User: What surface does this minibinder cover on its target, an MmcQ-like protein from Flavobacteriales?

Target sequence: MEISEIHQYCLSKKGVQETFPFDNETLVMKVGGKMFLLMSLDTQPVSISVKTDPEWSAELREQHPQITGAYHMNKTHWNSVVCKGLKQDLILKLIDHSYDLILNSLTKKIKEEVLNS

Starting binder: GVEELLETAREIMAFLKENTGNKRMKYLLIYLYGAYQDYVYMDKEANPEEAKRALEALRKTTEQTAESIKEILQ

Folding the sequences together gives this model.
């Protein structure tokens, strides 16, 4: 998947904000003020950092050399995903999973605001 | 207290944000930012044990970030 396809897929989700909290080259997608995806716009191959359940993280890392702990984030929950050689439906499932984890971590009030937006 | 910790983390992040041209500083900012958001935006009343763990992680990350900045500036 290309950067633009990942970008468009994230924006199709409810309440997603495109932000650049660090610099102009690091895209951070947020829901309810919390990040669920980080993507460098200036590196190849295309890679994203997403949150996953720790058990699924362990399985993903065993099955896919493209998936490793995000060393500049909490490695227990955050994975670096090099998109080259991965099936598109797996990449989309990882994005969905991260979005849902973050959405469900929000307060009830904020989650309702996101879902009614 | 907690408010002092949050203020300290914000001050450190503000400093790091001015220095993201240095990649070590940028990675410190990303890591501290993640720990800060994990604590600040979580539902603490629904998840009191997770809130304690997130606060502890934020405290440790804030201290480690301050130490790392000193090492970079030496």
């Amino acid at each position: 998947m290309e950067i633009s396809e990942i970008h468009q897929y994230c924006l199709s989700k409810k309440g997603v904000q495109e932000t650049f909290p660090f610099d102009n080259e690091t895209l951070v997608m947020k829901v309810g003020g919390k990040m669920f995806l980080l993507m460098s716009l200036d590196t190849q191959p295309v890679s994203i950092s997403v949150k996953t359940d720790p058990e699924w993280s362990a399985e993903l890392r065993e099955q896919h050399p493209q998936i490793t702990g995000a060393y500049h984030m909490n490695k227990t929950h955050w994975n670096s995903v090099v998109c080259k050689g991965l099936k598109q439906d797996l990449i989309l499932k990882l994005i969905d999973h991260s979005y849902d984890l973050i959405l469900n971590s929000l307060t009830k009030k904020i989650k309702e605001e996101v879902l009614n937006s | 207290g907690v408010e002092e910790l949050l203020e300290t983390a914000r001050e450190i992040m503000a400093f790091l944000k001015e220095n993201t041209g240095n990649k070590r500083m940028k990675y410190l900012l990303i890591y501290l930012y993640g720990a800060y958001q994990d604590y600040v935006y979580m539902d603490k009343e629904a998840n009191p044990e997770e809130a304690k763990r997130a606060l502890e992680a934020l405290r440790k990350t804030t201290e480690q970030t301050a130490e790392s900045i000193k090492e970079i500036l030496q």

Model: It covers loops and strands around target Phe22, Lys30, Lys34 and His72, mainly with its second helix. All structures and binding outcomes here are computed, not measured. Each mutant is compared with the parent, meaning the best design so far.

User: What does Gln64Glu do?

Model: Binder Gln64, in helix 3, has no lasting contact with the target. Predicted binding is essentially unchanged, and the parent stays. Glutamate makes no steady contact either, so its charge is probably too remote to matter.

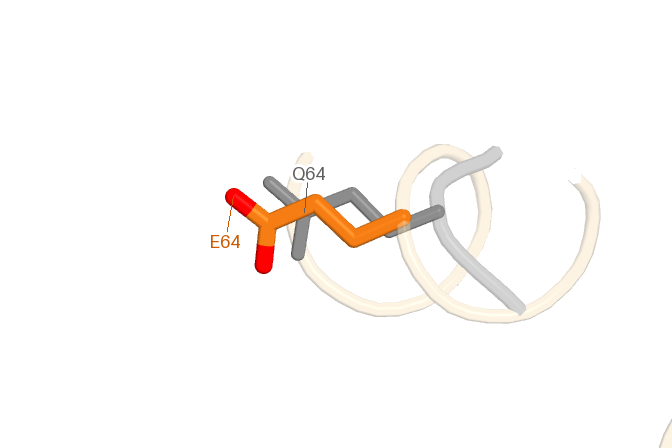
Gln64Glu is shown with the old side chain gray and the new one orange; target residues, blue in other close-ups, are too distant to appear. Throughout, dashed lines are the polar contacts of just the one model drawn; the text counts only contacts that most of the models share.

User: And Tyr27Leu?

Model: Binder Tyr27, in helix 2, rests against target His72. The mutant is a poorer predicted binder and is dropped. Its placement on the target is uncertain, but leucine may be a weak substitute for a flat ring against histidine.

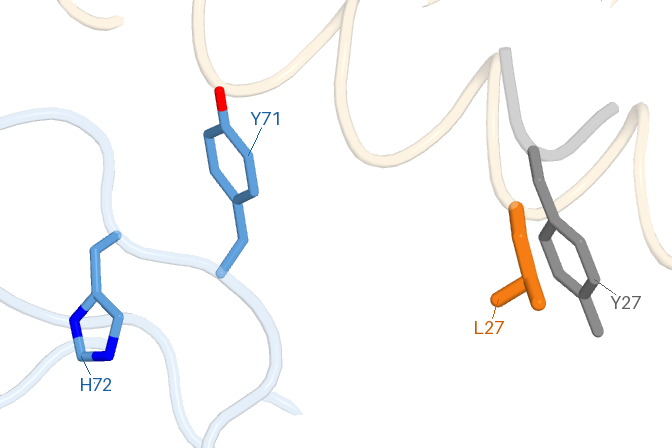
Tyr27Leu is shown with target Tyr71 and His72.

User: What about Asp43Leu?

Model: Binder Asp43 sits in a loop against target Thr107. This swap is predicted to destabilize the complex, so aspartate stays. No reliable binding arrangement emerges; perhaps a greasy side chain suits this polar neighbor less well.

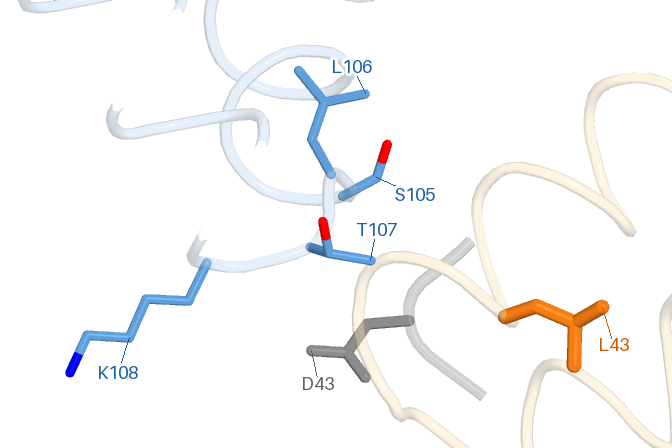
Asp43Leu is overlaid on the parent's pose, near target Ser105, Leu106, Thr107 and Lys108.

User: How does Lys26Tyr fare?

Model: Binder Lys26, in helix 2, lies against target Asp23, forms a salt bridge with it and hydrogen-bonds to target Thr26. The mutant is predicted to bind worse and is set aside. Its contacts cannot be assigned confidently, though losing the positive charge is a plausible cause.

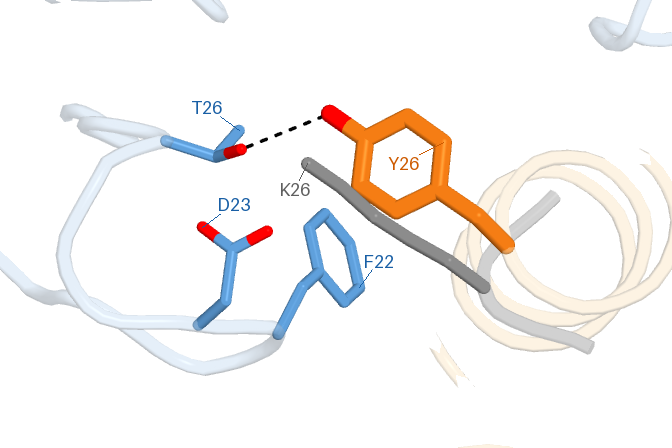
Lys26Tyr is shown with target Phe22, Asp23 and Thr26.

User: What if Tyr31Arg and Tyr33Arg come together?

Model: Both are in helix 2. Binder Tyr31 touches target His72 and Met73, while binder Tyr33 lies against target Pro21, Phe22 and Lys30, hydrogen-bonding to that lysine. The modelled interface deteriorates, and the parent stands. The mutant has no dependable placement. Arginine near target Lys30 could be repelled, but the two effects cannot be separated here.

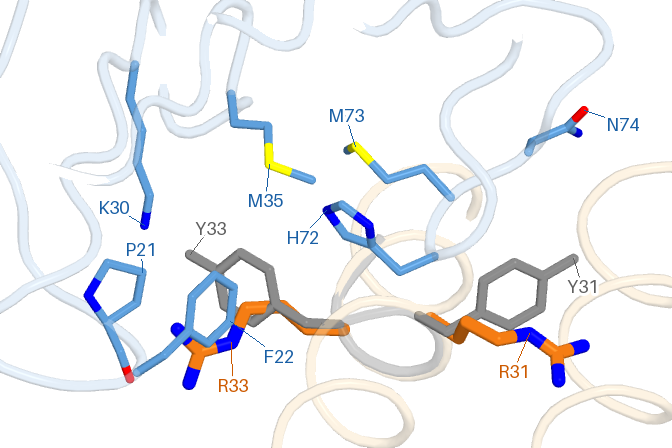
Tyr31Arg and Tyr33Arg are overlaid on the parent's pose, near target residues including Phe22, Lys30, His72 and Met73.

User: What happens with Met42Leu?

Model: Binder Met42, in a loop, only grazes target Ser105 and Thr107. Predicted binding holds about level, so methionine remains. Leucine brushes the same residues, suggesting that this position contributes little.

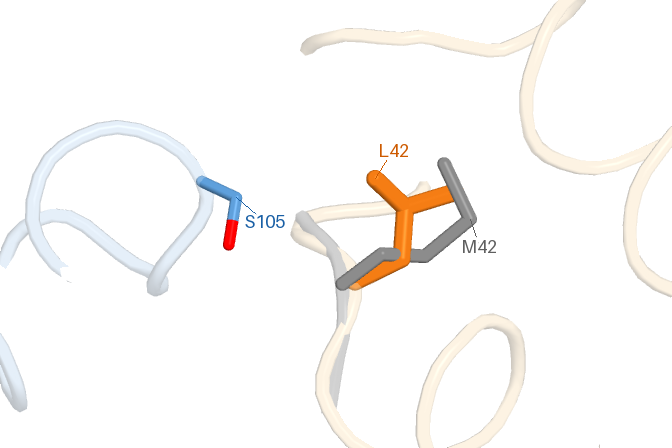
Met42Leu is shown with target Ser105.

User: And Gly34Asp?

Model: Binder Gly34, in helix 2, scarcely reaches target Met35. The mutant is a far better predicted binder and becomes the parent. Aspartate fits against target Met35, Met73 and Trp78 and hydrogen-bonds to the tryptophan, while binder Asp38 gains a salt bridge with target Lys34. The new side chain probably fills vacant space while giving the indole NH a partner.

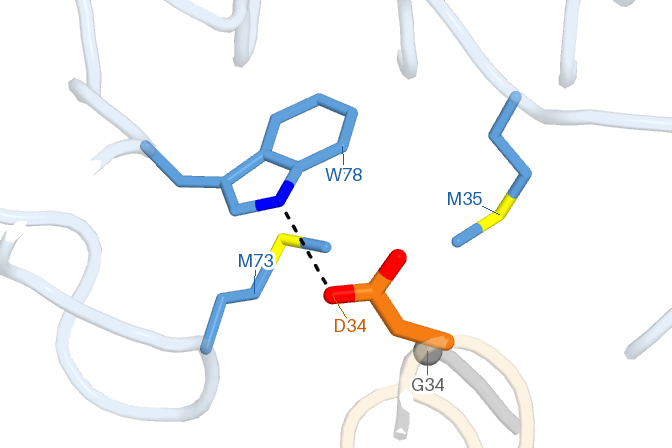
Gly34Asp is shown with target Met35, Met73 and Trp78.

User: What does Lys26Val do to this parent?

Model: Binder Lys26 still pairs with target Asp23 and hydrogen-bonds to target Thr26. The modelled interface deteriorates, so lysine is kept. Valine just skims Asp23 and makes neither bond, presumably because it is short and uncharged.

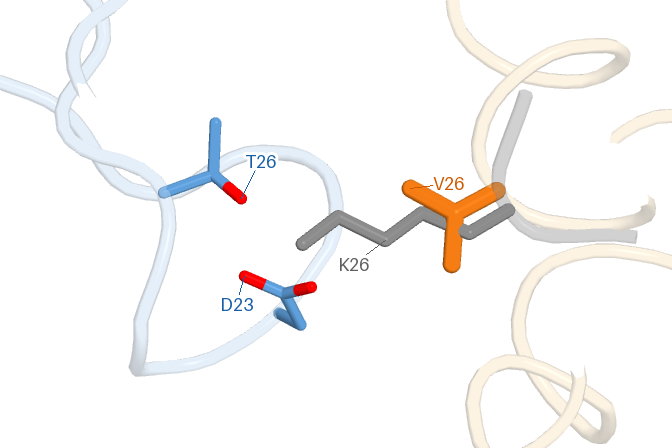
Lys26Val is shown with target Asp23 and Thr26.

User: How about Tyr31Arg with Tyr41Phe?

Model: In this parent, binder Tyr31 contacts target His72, Met73 and Asn74. Binder Tyr41, at the end of helix 2, covers target Gly33 and Lys34. Together the swaps are predicted to stabilize the complex, and both are carried forward. Arg31 has no steady target contact, while Phe41 retains the old packing. Apparently the ring at 31 and the hydroxyl at 41 are dispensable, but the contacts do not explain the gain, and neither swap can be credited alone.

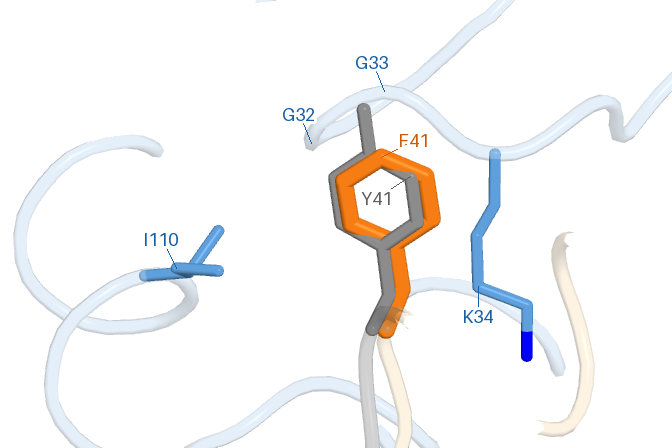
Tyr41Phe is shown with target Gly32, Gly33, Lys34 and Ile110.

User: And Ala35Val with Glu50Trp?

Model: Neither binder Ala35, in helix 2, nor Glu50, in helix 3, consistently touches the target. The mutant is predicted to bind much worse and is discarded. The new residues make no steady contact either, leaving the loss unexplained. Added bulk at either position might disturb the binder's own fold.

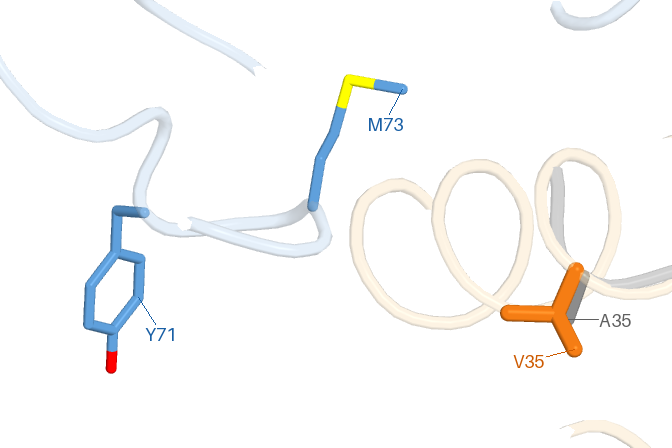
Ala35Val is shown with target Tyr71 and Met73.

User: What does Lys26Tyr do in the current parent?

Model: Binder Lys26 has its salt bridge to target Asp23 and hydrogen bond to target Thr26. Here the modelled interface deteriorates sharply, and lysine stays. Tyrosine bonds to Thr26 but loses Asp23, while binder Ile30 picks up target Leu38 and binder Arg31 picks up target His72. Taken with the valine mutant, this points to the charge pair as lysine's main contribution.

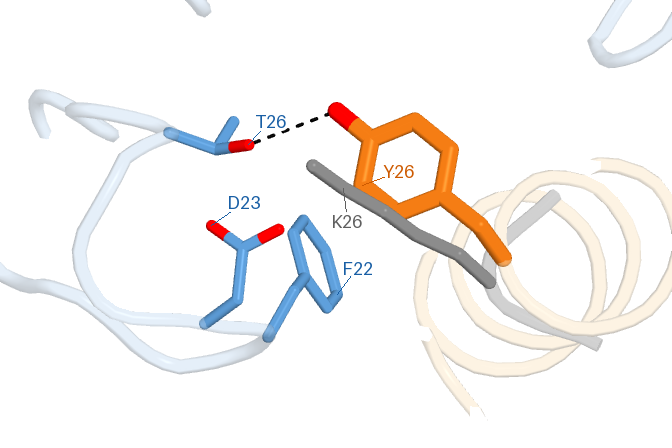
Lys26Tyr is shown beside target Phe22, Asp23 and Thr26.

User: What about Asp34Ser?

Model: Binder Asp34 nestles against target Met35, Met73 and Trp78, with a hydrogen bond to Trp78. The result is a far poorer predicted binder, so aspartate is retained. Serine makes only glancing contact with those residues and lacks the bond. Like glycine, it seems too small to span the gap.

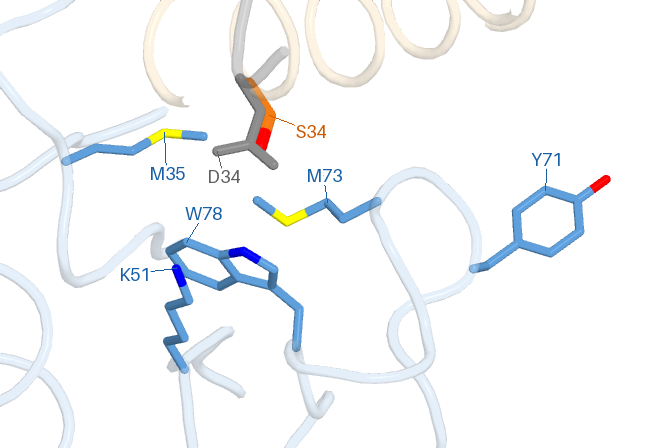
Asp34Ser is shown with target Met35, Lys51, Tyr71, Met73 and Trp78.

User: And Tyr33Ala?

Model: Binder Tyr33 spreads across target Pro21, Phe22, Lys30 and Met35 and hydrogen-bonds to Lys30. The swap is predicted to destabilize the complex greatly and is not kept. Alanine touches only Phe22, and binder Gln37 loses its hydrogen bond to the backbone of target Gly33. New hydrogen bonds link binder Thr20 to the backbone of target Phe22, and the backbones of binder Asp43 and target Ser105. These apparently cannot replace the broad ring and its hydroxyl.

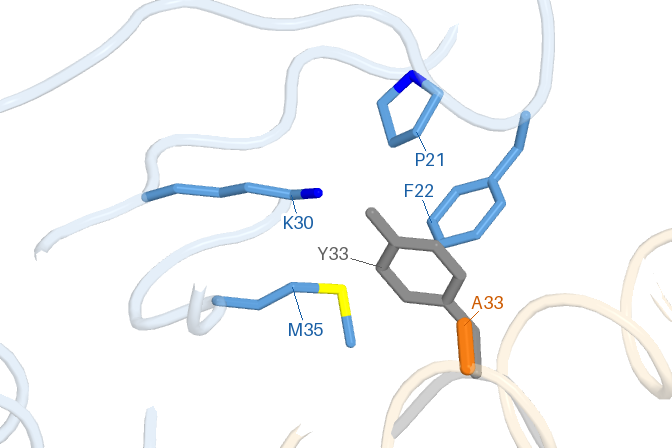
Tyr33Ala is shown with target Pro21, Phe22, Lys30 and Met35.

User: How does Gln37Glu turn out?

Model: Binder Gln37, in helix 2, hydrogen-bonds to the backbone of target Gly33. The modelled interface improves, making this mutant the parent. Glutamate forms a salt bridge with target Lys30, leans on target Lys34 and hydrogen-bonds to the backbone of target Met35. Binder Thr20 also gains a bond to the backbone of target Phe22. A negative charge on a similarly sized side chain likely suits this lysine-rich patch.

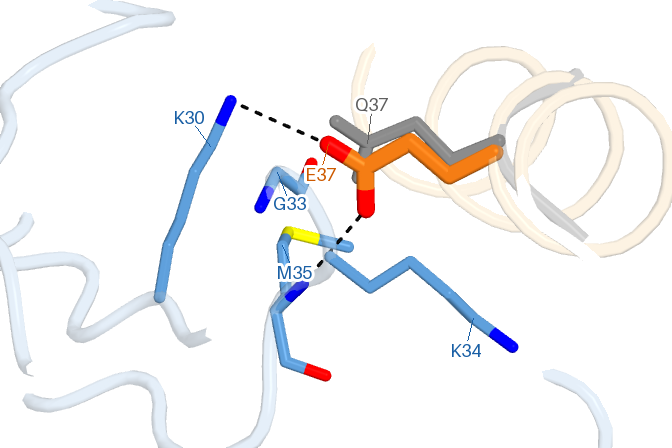
Gln37Glu is shown with target Lys30, Gly33, Lys34 and Met35.

User: What about Leu29Val?

Model: Binder Leu29, in helix 2, presses against target Phe22. With valine the design is predicted to bind worse, so leucine stays. Valine still touches Phe22, so the contacts alone give no explanation. Its shorter reach or lower preference for helices may be responsible.

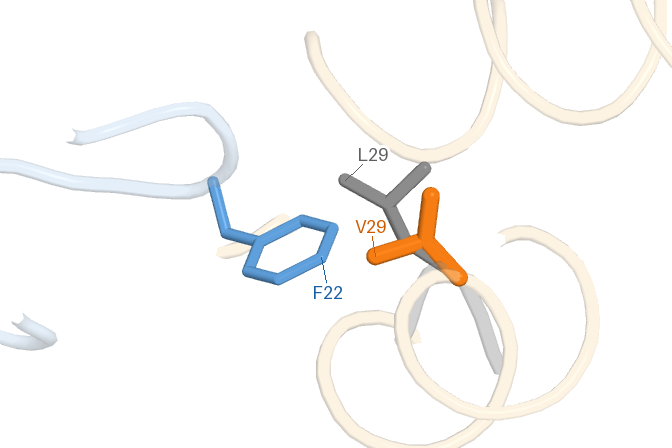
Leu29Val is shown with target Phe22.

User: And Ala54Ile?

Model: Binder Ala54, in helix 3, has no persistent target contact. This mutant is a better predicted binder and takes over as parent. Isoleucine makes no steady contact either, and binder Tyr27 loses a contact it had in the previous parent with target Tyr71. Neither observation accounts for the gain; isoleucine might improve packing among the binder's helices.

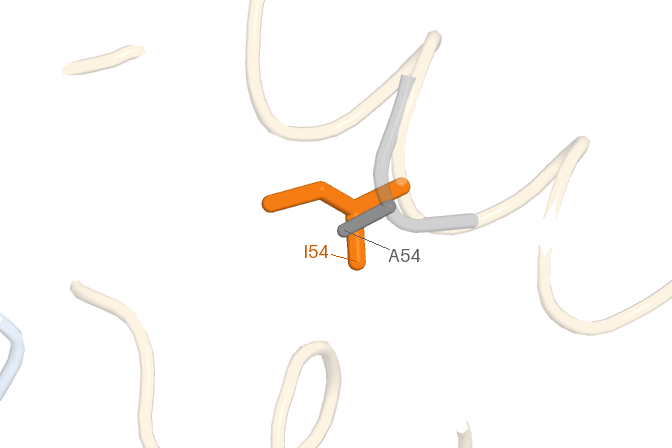
Ala54Ile is shown with no target residue near enough to draw.

User: What does Tyr27Leu do in this background?

Model: Binder Tyr27 rests on target His72. The swap is again predicted to destabilize the complex, and tyrosine remains. Leucine contacts target Tyr71 instead, binder Ile30 gains target Leu38, and binder Asp34 loses its packing against target Met73. Giving up the ring against His72 may shift the helix unfavorably.

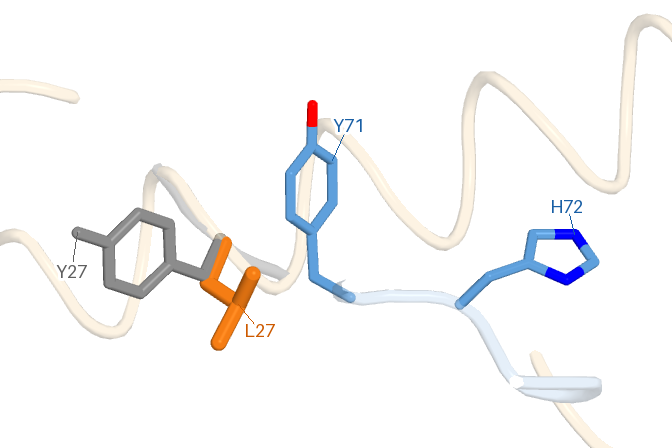
Tyr27Leu is shown beside target Tyr71 and His72.

User: And Tyr27Trp?

Model: The parent's Tyr27 has that same contact with target His72. The mutant is predicted to bind about equally well, so the parent is unchanged. Tryptophan keeps His72 and also reaches target Tyr71. An aromatic face against the histidine seems to be what counts, with no evident benefit from a larger ring system.

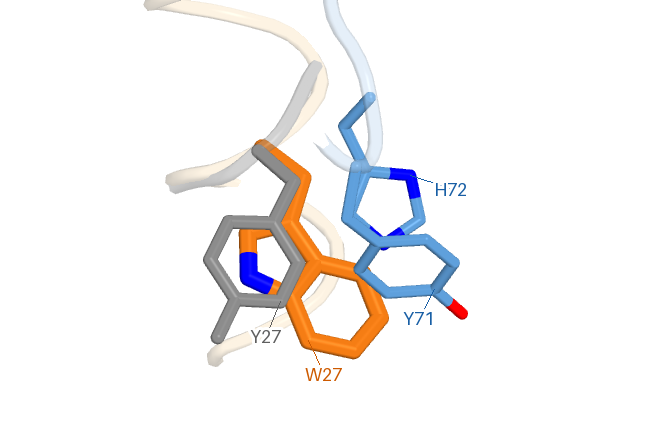
Tyr27Trp is shown with target Tyr71 and His72.

User: Which design comes out best overall?

Model: The one carrying Tyr31Arg, Gly34Asp, Gln37Glu, Tyr41Phe and Ala54Ile. It is predicted to bind far better than the starting design, and its interface is modelled with confidence.

Final binder: GVEELLETAREIMAFLKENTGNKRMKYLLIRLYDAYEDYVFMDKEANPEEAKRILEALRKTTEQTAESIKEILQ

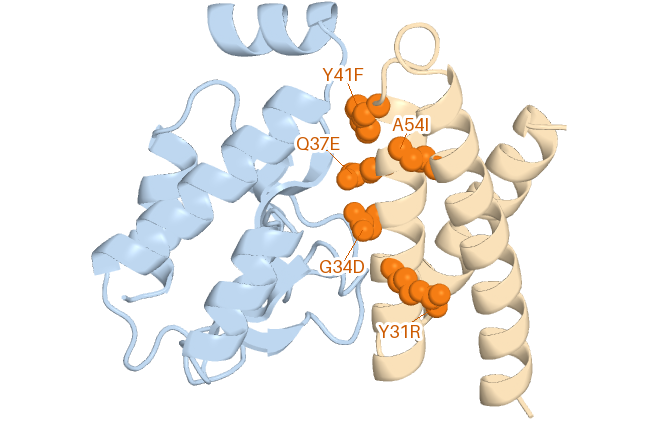
The whole final complex is shown with the target pale blue, the binder pale orange and the side chains that differ from the start as orange spheres.

User: What does this target want from a binder?

Model: The predictions favor an interface carried by helix 2, with hydrophobic packing and well-placed charges. Binder Leu29, Ile30 and Tyr33 gather around target Phe22, and Tyr33 also hydrogen-bonds to target Lys30. An aromatic residue at binder position 27 suits target His72, and phenylalanine at 41 is enough to cover target Gly33, Lys34 and Leu106.

Among charged residues, they favor binder Lys26 opposite target Asp23, Asp34 reaching target Trp78, and Glu37 paired with target Lys30. Binder Asp38 forms salt bridges with target Lys34 and Lys51, although no mutant tests it directly. Away from the interface, isoleucine is preferred to alanine at binder position 54.

The predictions argue against removing the binder's charge at 26, shrinking residues 29, 33 or 34, placing leucine at 27 or 43, and combining Ala35Val with Glu50Trp.